# Mutating a minibinder against ribosomal protein uL10

The target was the bacterial large ribosomal subunit protein uL10.

Target sequence: MPTAEKETRVRELTEAIARSKSIVLTNFTGMNVDLVTKMRRRLREAHVEYIVEKNTLTKLALAERGVQDLHPYLEGPTGIALGADEIAGAKVLADFAKEFEKPALKAAYVGGQLYDSDGIKILAQLPPREVLLGQLIGALRSPLQGFVGVLSGSLRQLVGTVDAIAKKKQG

Starting binder: LSLQELARRLDEILDELFETEPDDPEVVALQVFYNYYFGDLAGEGAPERNRRRLALRAARRAQ

Predicted starting complex, target first:
């Protein structure tokens, strides 16, 4: 039988997850107090909650919200960043890790999709959906080259690959 | 070319790329772009296909 304290902690975490649009899991091993304080401040400024909890309780809370895809990443020291928008948590943490080499980013769950550590770094650089849609509409009124110029360099190859497939279908 | 057809074509490209170069930075970028912007158009199986792709990348790194 779980204690009333554990039940309360699971319930509170479940409610925090329900309010969030993004979940980012981190490994905070090797972070000293000064570094953790800086990270929490930057996350707070971006309206990202950062919670450290036992992995077993986190698994229960995530399962209640239907986010079992994160379960394999809940091994070892894990901090949970819960963002009010889809990108802010990933961006703050990716930028922080780039600057200080910590924390390690484990995984993220955004928009029903799982992202690994490399994926989080790319996700952190993407514009919001509304911004990108406006840019794409504008670019579609011009040559494909204008579309590629709006997107990041790593996305330029996406457009080229799509063109190659379209030409292959015609041939 | 409809957005639905584009999403299906991107999904096929990702399957091919993940068989050969799951760690390539451009393949990672394509995967993330597809999941974030086109995931809603990819149909009910999209989360499962994404999980398989991530598993392939993890397996490649274990080698």
């Amino acid at each position: 039988m779980p204690t009333a304290e554990k039940e309360t902690r699971v319930r509170e975490l479940t409610e925090a997850i329900a309010r969030s649009k993004s979940i980012v899991l981190t490994n905070f091993t090797g972070m000293n107090v000064d570094l953790v304080t800086k990270m929490r401040r930057r996350l707070r400024e971006a309206h990202v909650e950062y919670i450290v909890e036992k992995n077993t309780l986190t698994k229960l809370a995530l399962a209640e919200r239907g986010v079992q895809d994160l379960h394999p990443y809940l091994e070892g020291p894990t901090g949970i960043a819960l963002g009010a928008d889809e990108i802010a948590g990933a961006k703050v943490l990716a930028d922080f890790a780039k600057e200080f080499e910590k924390p390690a980013l484990k995984a993220a769950y955004v928009g029903g999709q799982l992202y690994d550590s490399d994926g989080i770094k790319i996700l952190a650089q993407l514009p919001p959906r509304e911004v990108l849609l406006g840019q794409l509409i504008g670019a579609l009124r011009s040559p494909l080259q204008g579309f590629v110029g709006v997107l990041s360099g790593s996305l330029r190859q996406l457009v080229g690959t799509v063109d190659a497939i379209a030409k292959k279908k015609q041939g | 070319l409809s957005l639905q057809e584009l999403a299906r074509r991107l999904d096929e490209i990702l399957d091919e790329l993940f068989e050969t170069e799951p760690d390539d930075p451009e393949v990672v970028a394509l995967q993330v772009f597809y999941n974030y912007y086109f995931g809603d158009l990819a149909g009910e199986g999209a989360p499962e296909r994404n999980r398989r792709r991530l598993a392939l990348r993890a397996a490649r790194r274990a080698q």

All structures and binding outcomes here came from computation, and none was measured.

## 1. Y36N

Binder Y36, on helix 2, hydrogen-bonded to target E86 and lay against I87, L123, L126 and R129. With Y36N made, recognition of the target was predicted to deteriorate, so the starting design remained the parent sequence. The pose shifted, and asparagine kept only the L126 contact and a backbone hydrogen bond to R129. It was probably too short to fill the site or reach E86.

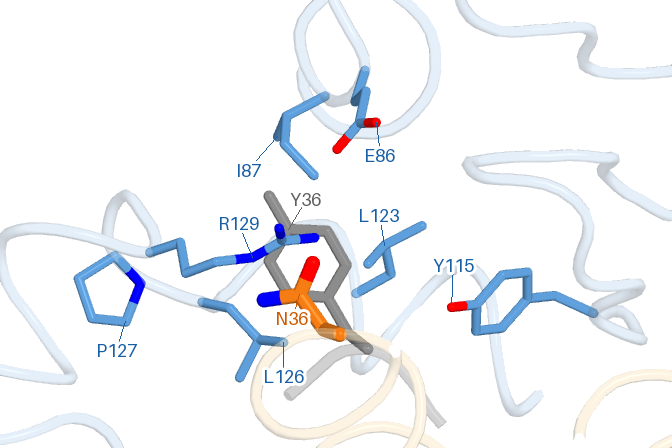
Y36N near target E86, I87, L123, L126 and R129, with the old side chain gray, the new one orange and target residues blue. These views use one predicted model apiece and draw its polar contacts as dashes; only those that persist from model to model count as bonds in the text.

## 2. N35F

Binder N35, also on helix 2, rested against target Q113 and Y115. N35F appeared detrimental to modelled binding. Phenylalanine kept Q113 but lost Y115, suggesting that the ring could not settle where the smaller amide had.

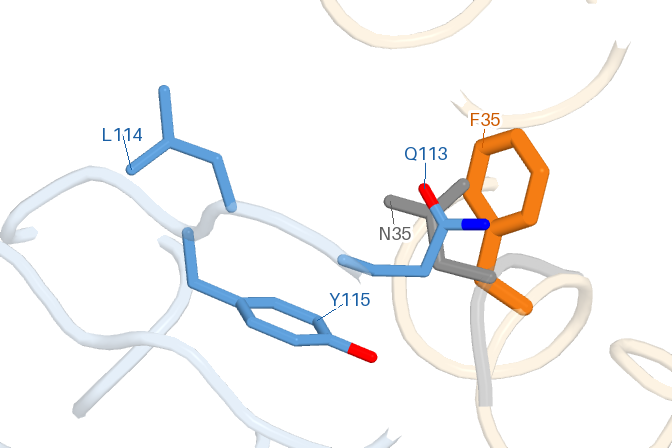
N35F with target Q113, L114 and Y115.

## 3. N50H

From helix 3, binder N50 hydrogen-bonded to target Q113 and the backbone of L114. The N50H mutant showed a large loss of predicted affinity. The binder could no longer be placed reliably. Perhaps the imidazole could not meet the target strand with the geometry of an amide.

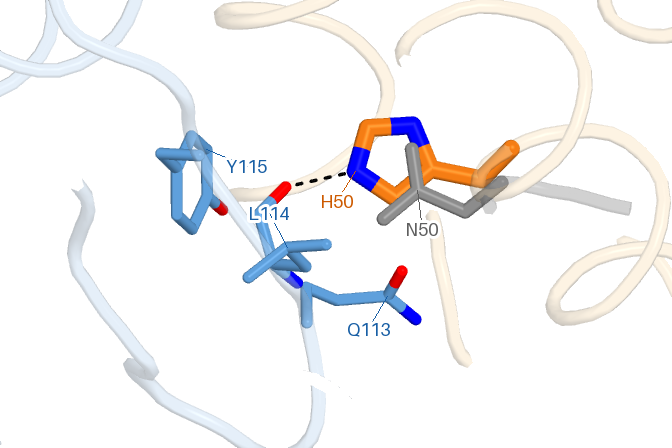
N50H beside target Q113, L114 and Y115.

## 4. P47Q

Binder P47, on helix 3, only grazed target G112 and Q113. Against the parent sequence, P47Q was predicted to leave binding about the same, and it was not kept. Glutamine contacted G112 and hydrogen-bonded to its backbone, a bond that may have done little more than replace one to water.

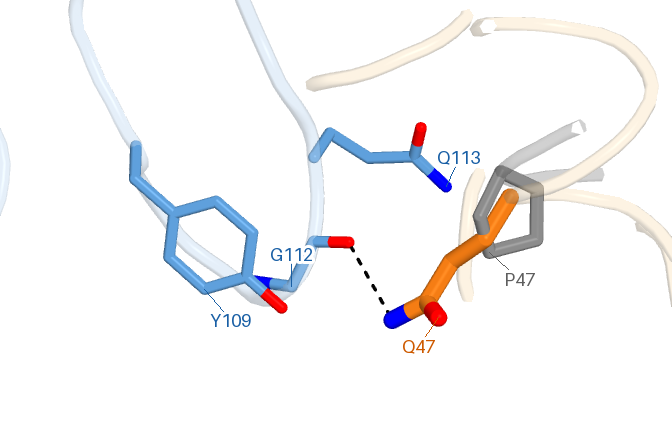
P47Q near target Y109, G112 and Q113.

## 5. E26D

Binder E26, on helix 2, made glancing contact with target S154. E26D was expected to leave binding much as it was, and E26 stayed. The shorter aspartate found no steady partner, but there had apparently been little to lose.

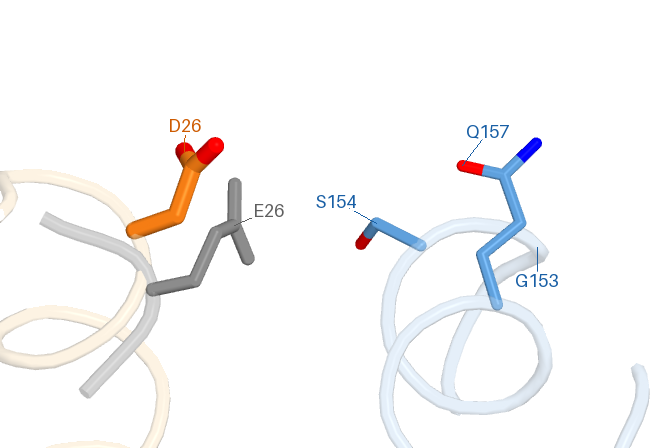
E26D with target G153, S154 and Q157.

## 6. L54F

Binder L54, on helix 3, sat against target L114 and D116. With L54F in place, recognition was predicted to worsen. No dependable pose emerged, possibly because the rigid ring was too bulky for the space between helix and target.

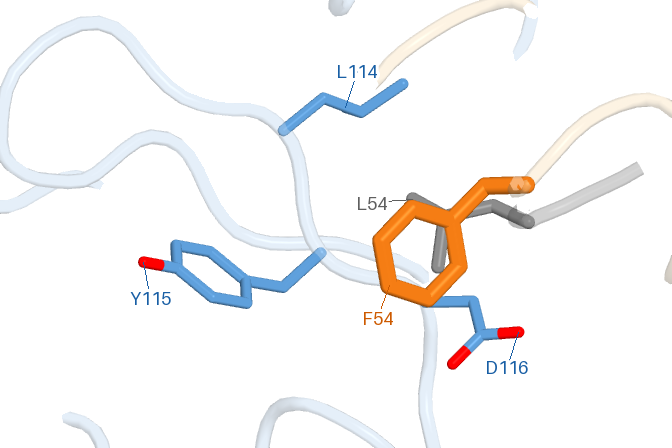
L54F beside target L114, Y115 and D116.

## 7. A46F

Binder A46, on helix 3, scarcely reached target Q113. A46F appeared beneficial to computed binding and entered the parent sequence. Phenylalanine packed against Q113 and the pose shifted, bringing binder L6, L17 and D24 onto target L155, A166 and K169, respectively. The added packing plausibly outweighed the loss of binder N50's hydrogen bond to Q113.

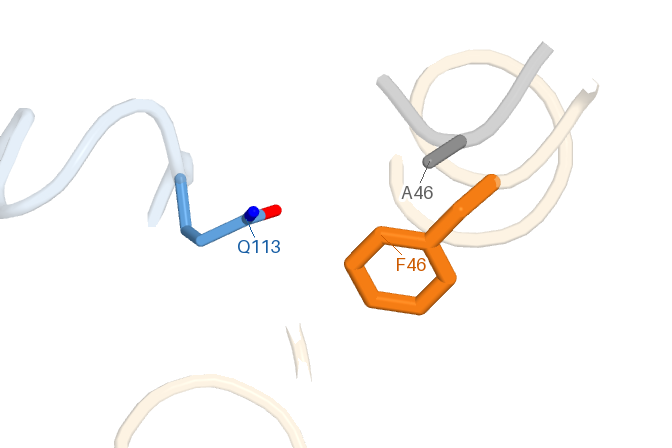
A46F with target Q113.

## 8. R57Y

In the new parent sequence, R57 on binder helix 3 formed salt bridges with target D116 and D118. Against that parent, R57Y was predicted to make a far poorer binder. The mutant had no trustworthy docking position, most likely because neutral tyrosine could not replace a positive charge facing this acidic patch.

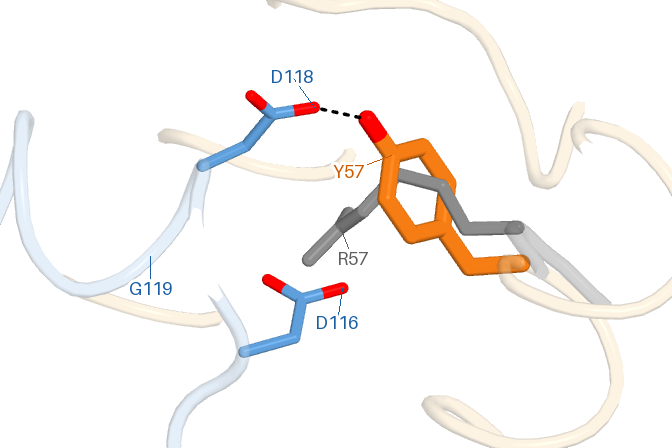
R57Y near target D116, D118 and G119.

## 9. L10N

Binder L10, on helix 1, leaned on target V159. L10N was expected to weaken binding. Asparagine touched target L158 as well as V159, and binder L30, Y34 and F38 gained contacts along that target helix. The extra contacts did not explain the decline, which may have reflected the cost of burying an amide among hydrophobic side chains.

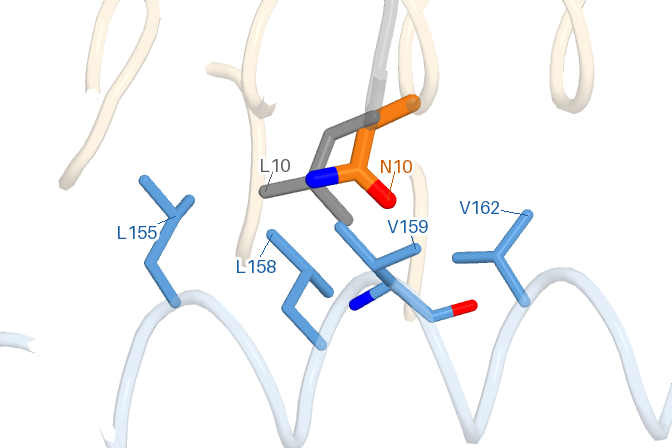
L10N with target L155, L158, V159 and V162.

## 10. L3I

Binder L3, early in helix 1, brushed target L155. With L3I made, recognition was predicted to continue essentially unaltered, and the mutation was not carried forward. Isoleucine touched L155 just as lightly, so the change in branching probably mattered little.

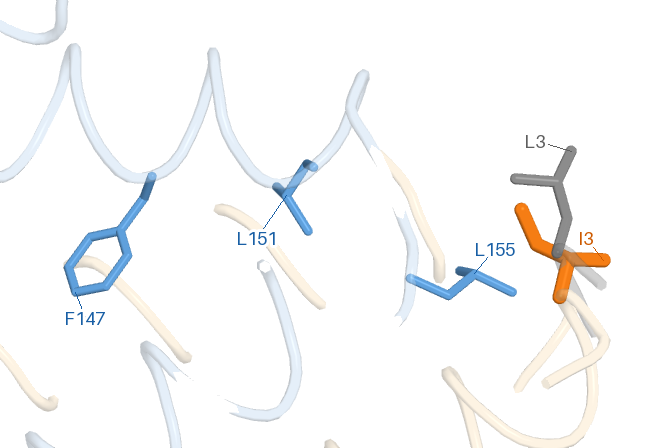
L3I near target F147, L151 and L155.

## 11. N35S

Binder N35 still lay against target Q113 and Y115. N35S appeared severely detrimental to predicted binding. Serine held Y115 but lost Q113, the reverse of phenylalanine. Together, these mutants suggested that asparagine had the size and shape to span both residues.

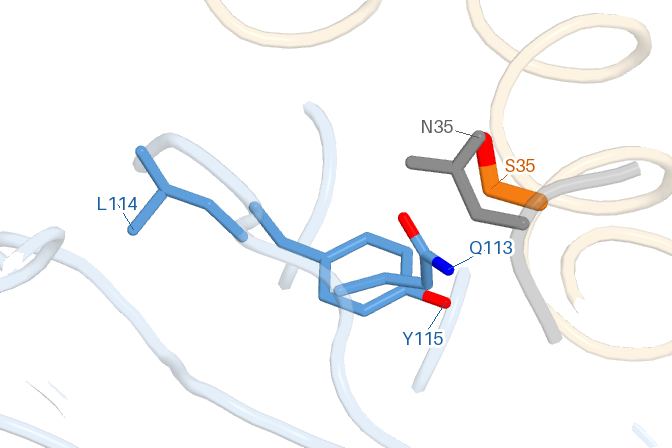
N35S beside target Q113, L114 and Y115.

## 12. L54F

In the parent sequence carrying F46, binder L54 contacted target Y115 along with L114 and D116. Here the L54F mutant gave a large drop in predicted affinity. Again the binder could not be positioned with confidence, so the shifted pose had apparently made no room for a ring.

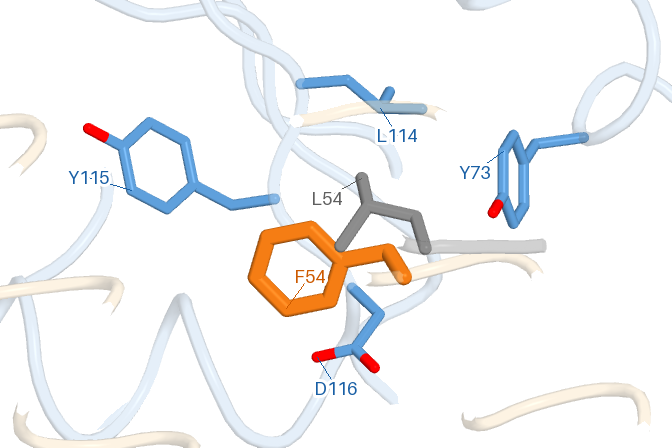
L54F with target Y73, L114, Y115 and D116.

## 13. R61D

Binder R61, near the end of helix 3, formed a salt bridge with target D118. Relative to the parent sequence, R61D was predicted to leave a much poorer binder. Aspartate put a negative charge beside D118, the pose moved, and binder L6, L17 and E21 came away from target L155, A166 and K169. Local repulsion may thus have disturbed distant packing.

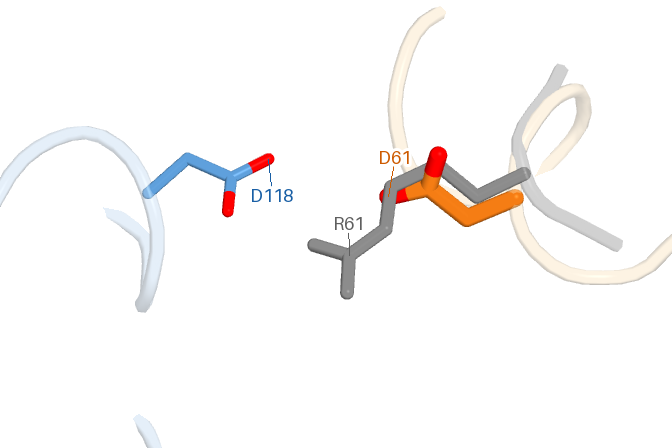
R61D near target D118, with the old binder laid onto the new pose.

## 14. F46N

The ring of binder F46 rested on target Q113. F46N was expected to weaken binding. Asparagine hydrogen-bonded to Q113 and binder N50 regained its own bond to that residue, while binder L17 lost target A166. Broad packing at this position seemed to be worth more than hydrogen bonds for which water could compete.

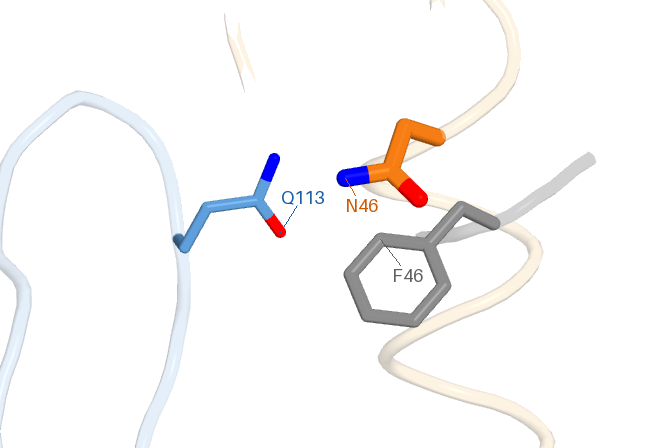
F46N beside target Q113.

## 15. V32I

Binder V32, on helix 2, nestled among target Y115, G119, I122 and L123. With V32I introduced, recognition was predicted to deteriorate. Isoleucine kept the same neighbours, but binder Y36 lost its hydrogen bond to the backbone of target R129. The site was probably already full, and the extra carbon may have nudged the helix.

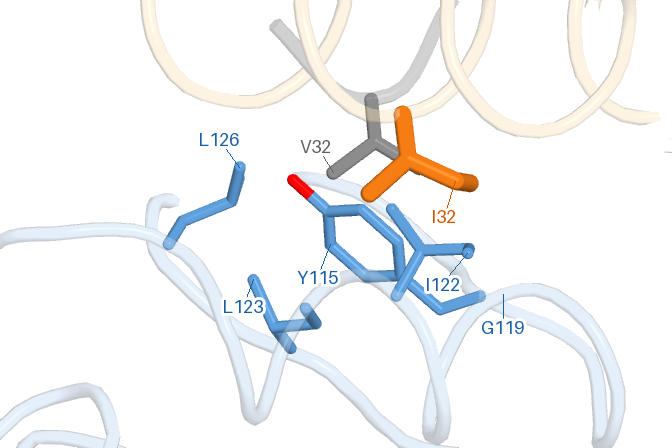
V32I among target Y115, G119, I122 and L123.

## 16. R51Y

Binder R51, on helix 3, was salt-bridged to target D69. R51Y appeared highly detrimental to modelled binding. There was no reliable pose to inspect, but losing the charge pair was a likely cause, perhaps compounded by the ring's bulk.

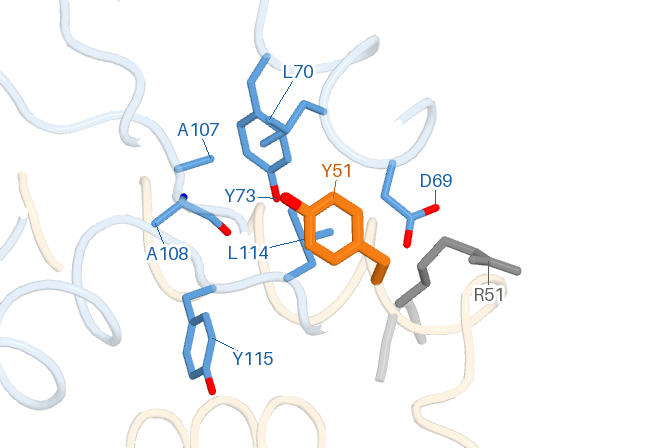
R51Y near target D69, Y73 and L114, with the mutant laid onto the earlier design's pose.

## 17. A29V

Binder A29, on helix 2, made only faint contact with target I122. The A29V mutant showed a gain in predicted affinity and became the parent sequence. Valine packed against I122 and binder F33 gained target L132, although binder L17 and D24 lost target A166 and K169. The larger side chain probably filled a hydrophobic gap left by alanine.

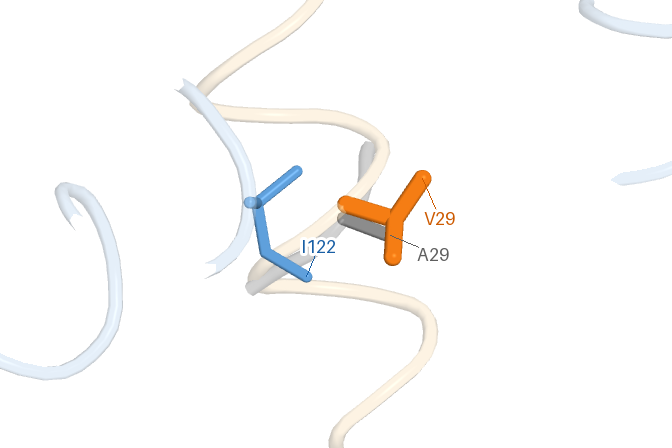
A29V with target I122.

## 18. L54A

Binder L54 lay across target L114, Y115 and D116. Against the parent sequence, L54A was predicted to yield a far weaker binder. No convincing pose was found, presumably because a methyl group could not supply leucine's packing. As phenylalanine had also fared worse, the site seemed to need an intermediate size.

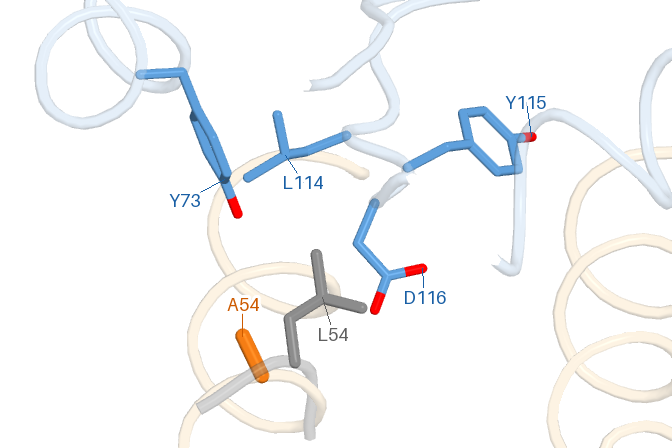
L54A near target L114, Y115 and D116, with the mutant laid onto the earlier design's pose.

## The final design and what the target wanted

The best design carried A29V and A46F. It was predicted to bind far better than the start, and its interface was modelled with confidence.

Final binder: LSLQELARRLDEILDELFETEPDDPEVVVLQVFYNYYFGDLAGEGFPERNRRRLALRAARRAQ

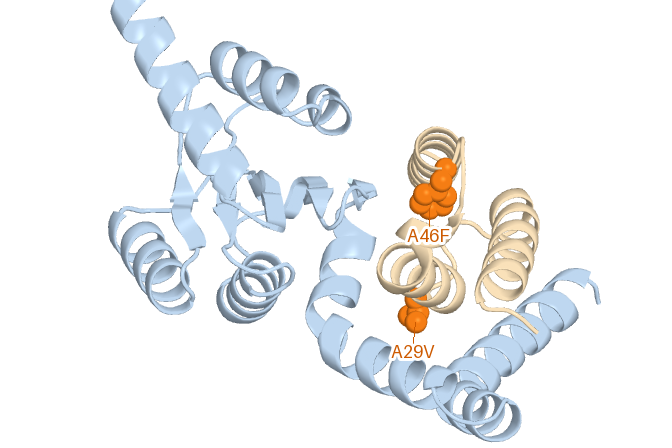
The final complex, with the target pale blue, the binder pale orange and the A29V and A46F side chains as orange spheres.

The predictions favored a closely fitted, largely hydrophobic face on binder helix 2. That meant valine at 29 and 32 against the target surface around I122, asparagine at 35 across target Q113 and Y115, and tyrosine at 36 to pack while hydrogen-bonding to target E86. Binder F33 and Y37 extended this face to target L132, though neither was mutated. On helix 1, leucine was preferred to asparagine at 10, facing the target helix around L158.

On binder helix 3, they favored phenylalanine at 46 against target Q113, asparagine at 50 for the backbone of target L114, and leucine at 54 over target L114 to D116. Arginine suited 51, opposite target D69, and 57 and 61, opposite the acidic patch of target D116 and D118.

The changes to avoid, by these predictions, were removing or reversing those positive charges, putting a small polar residue at binder positions 10, 36 or 46, and resizing the side chains at 32, 35, 50 or 54. The predicted gains came where an alanine that hardly reached the target gave way to a larger hydrophobic residue.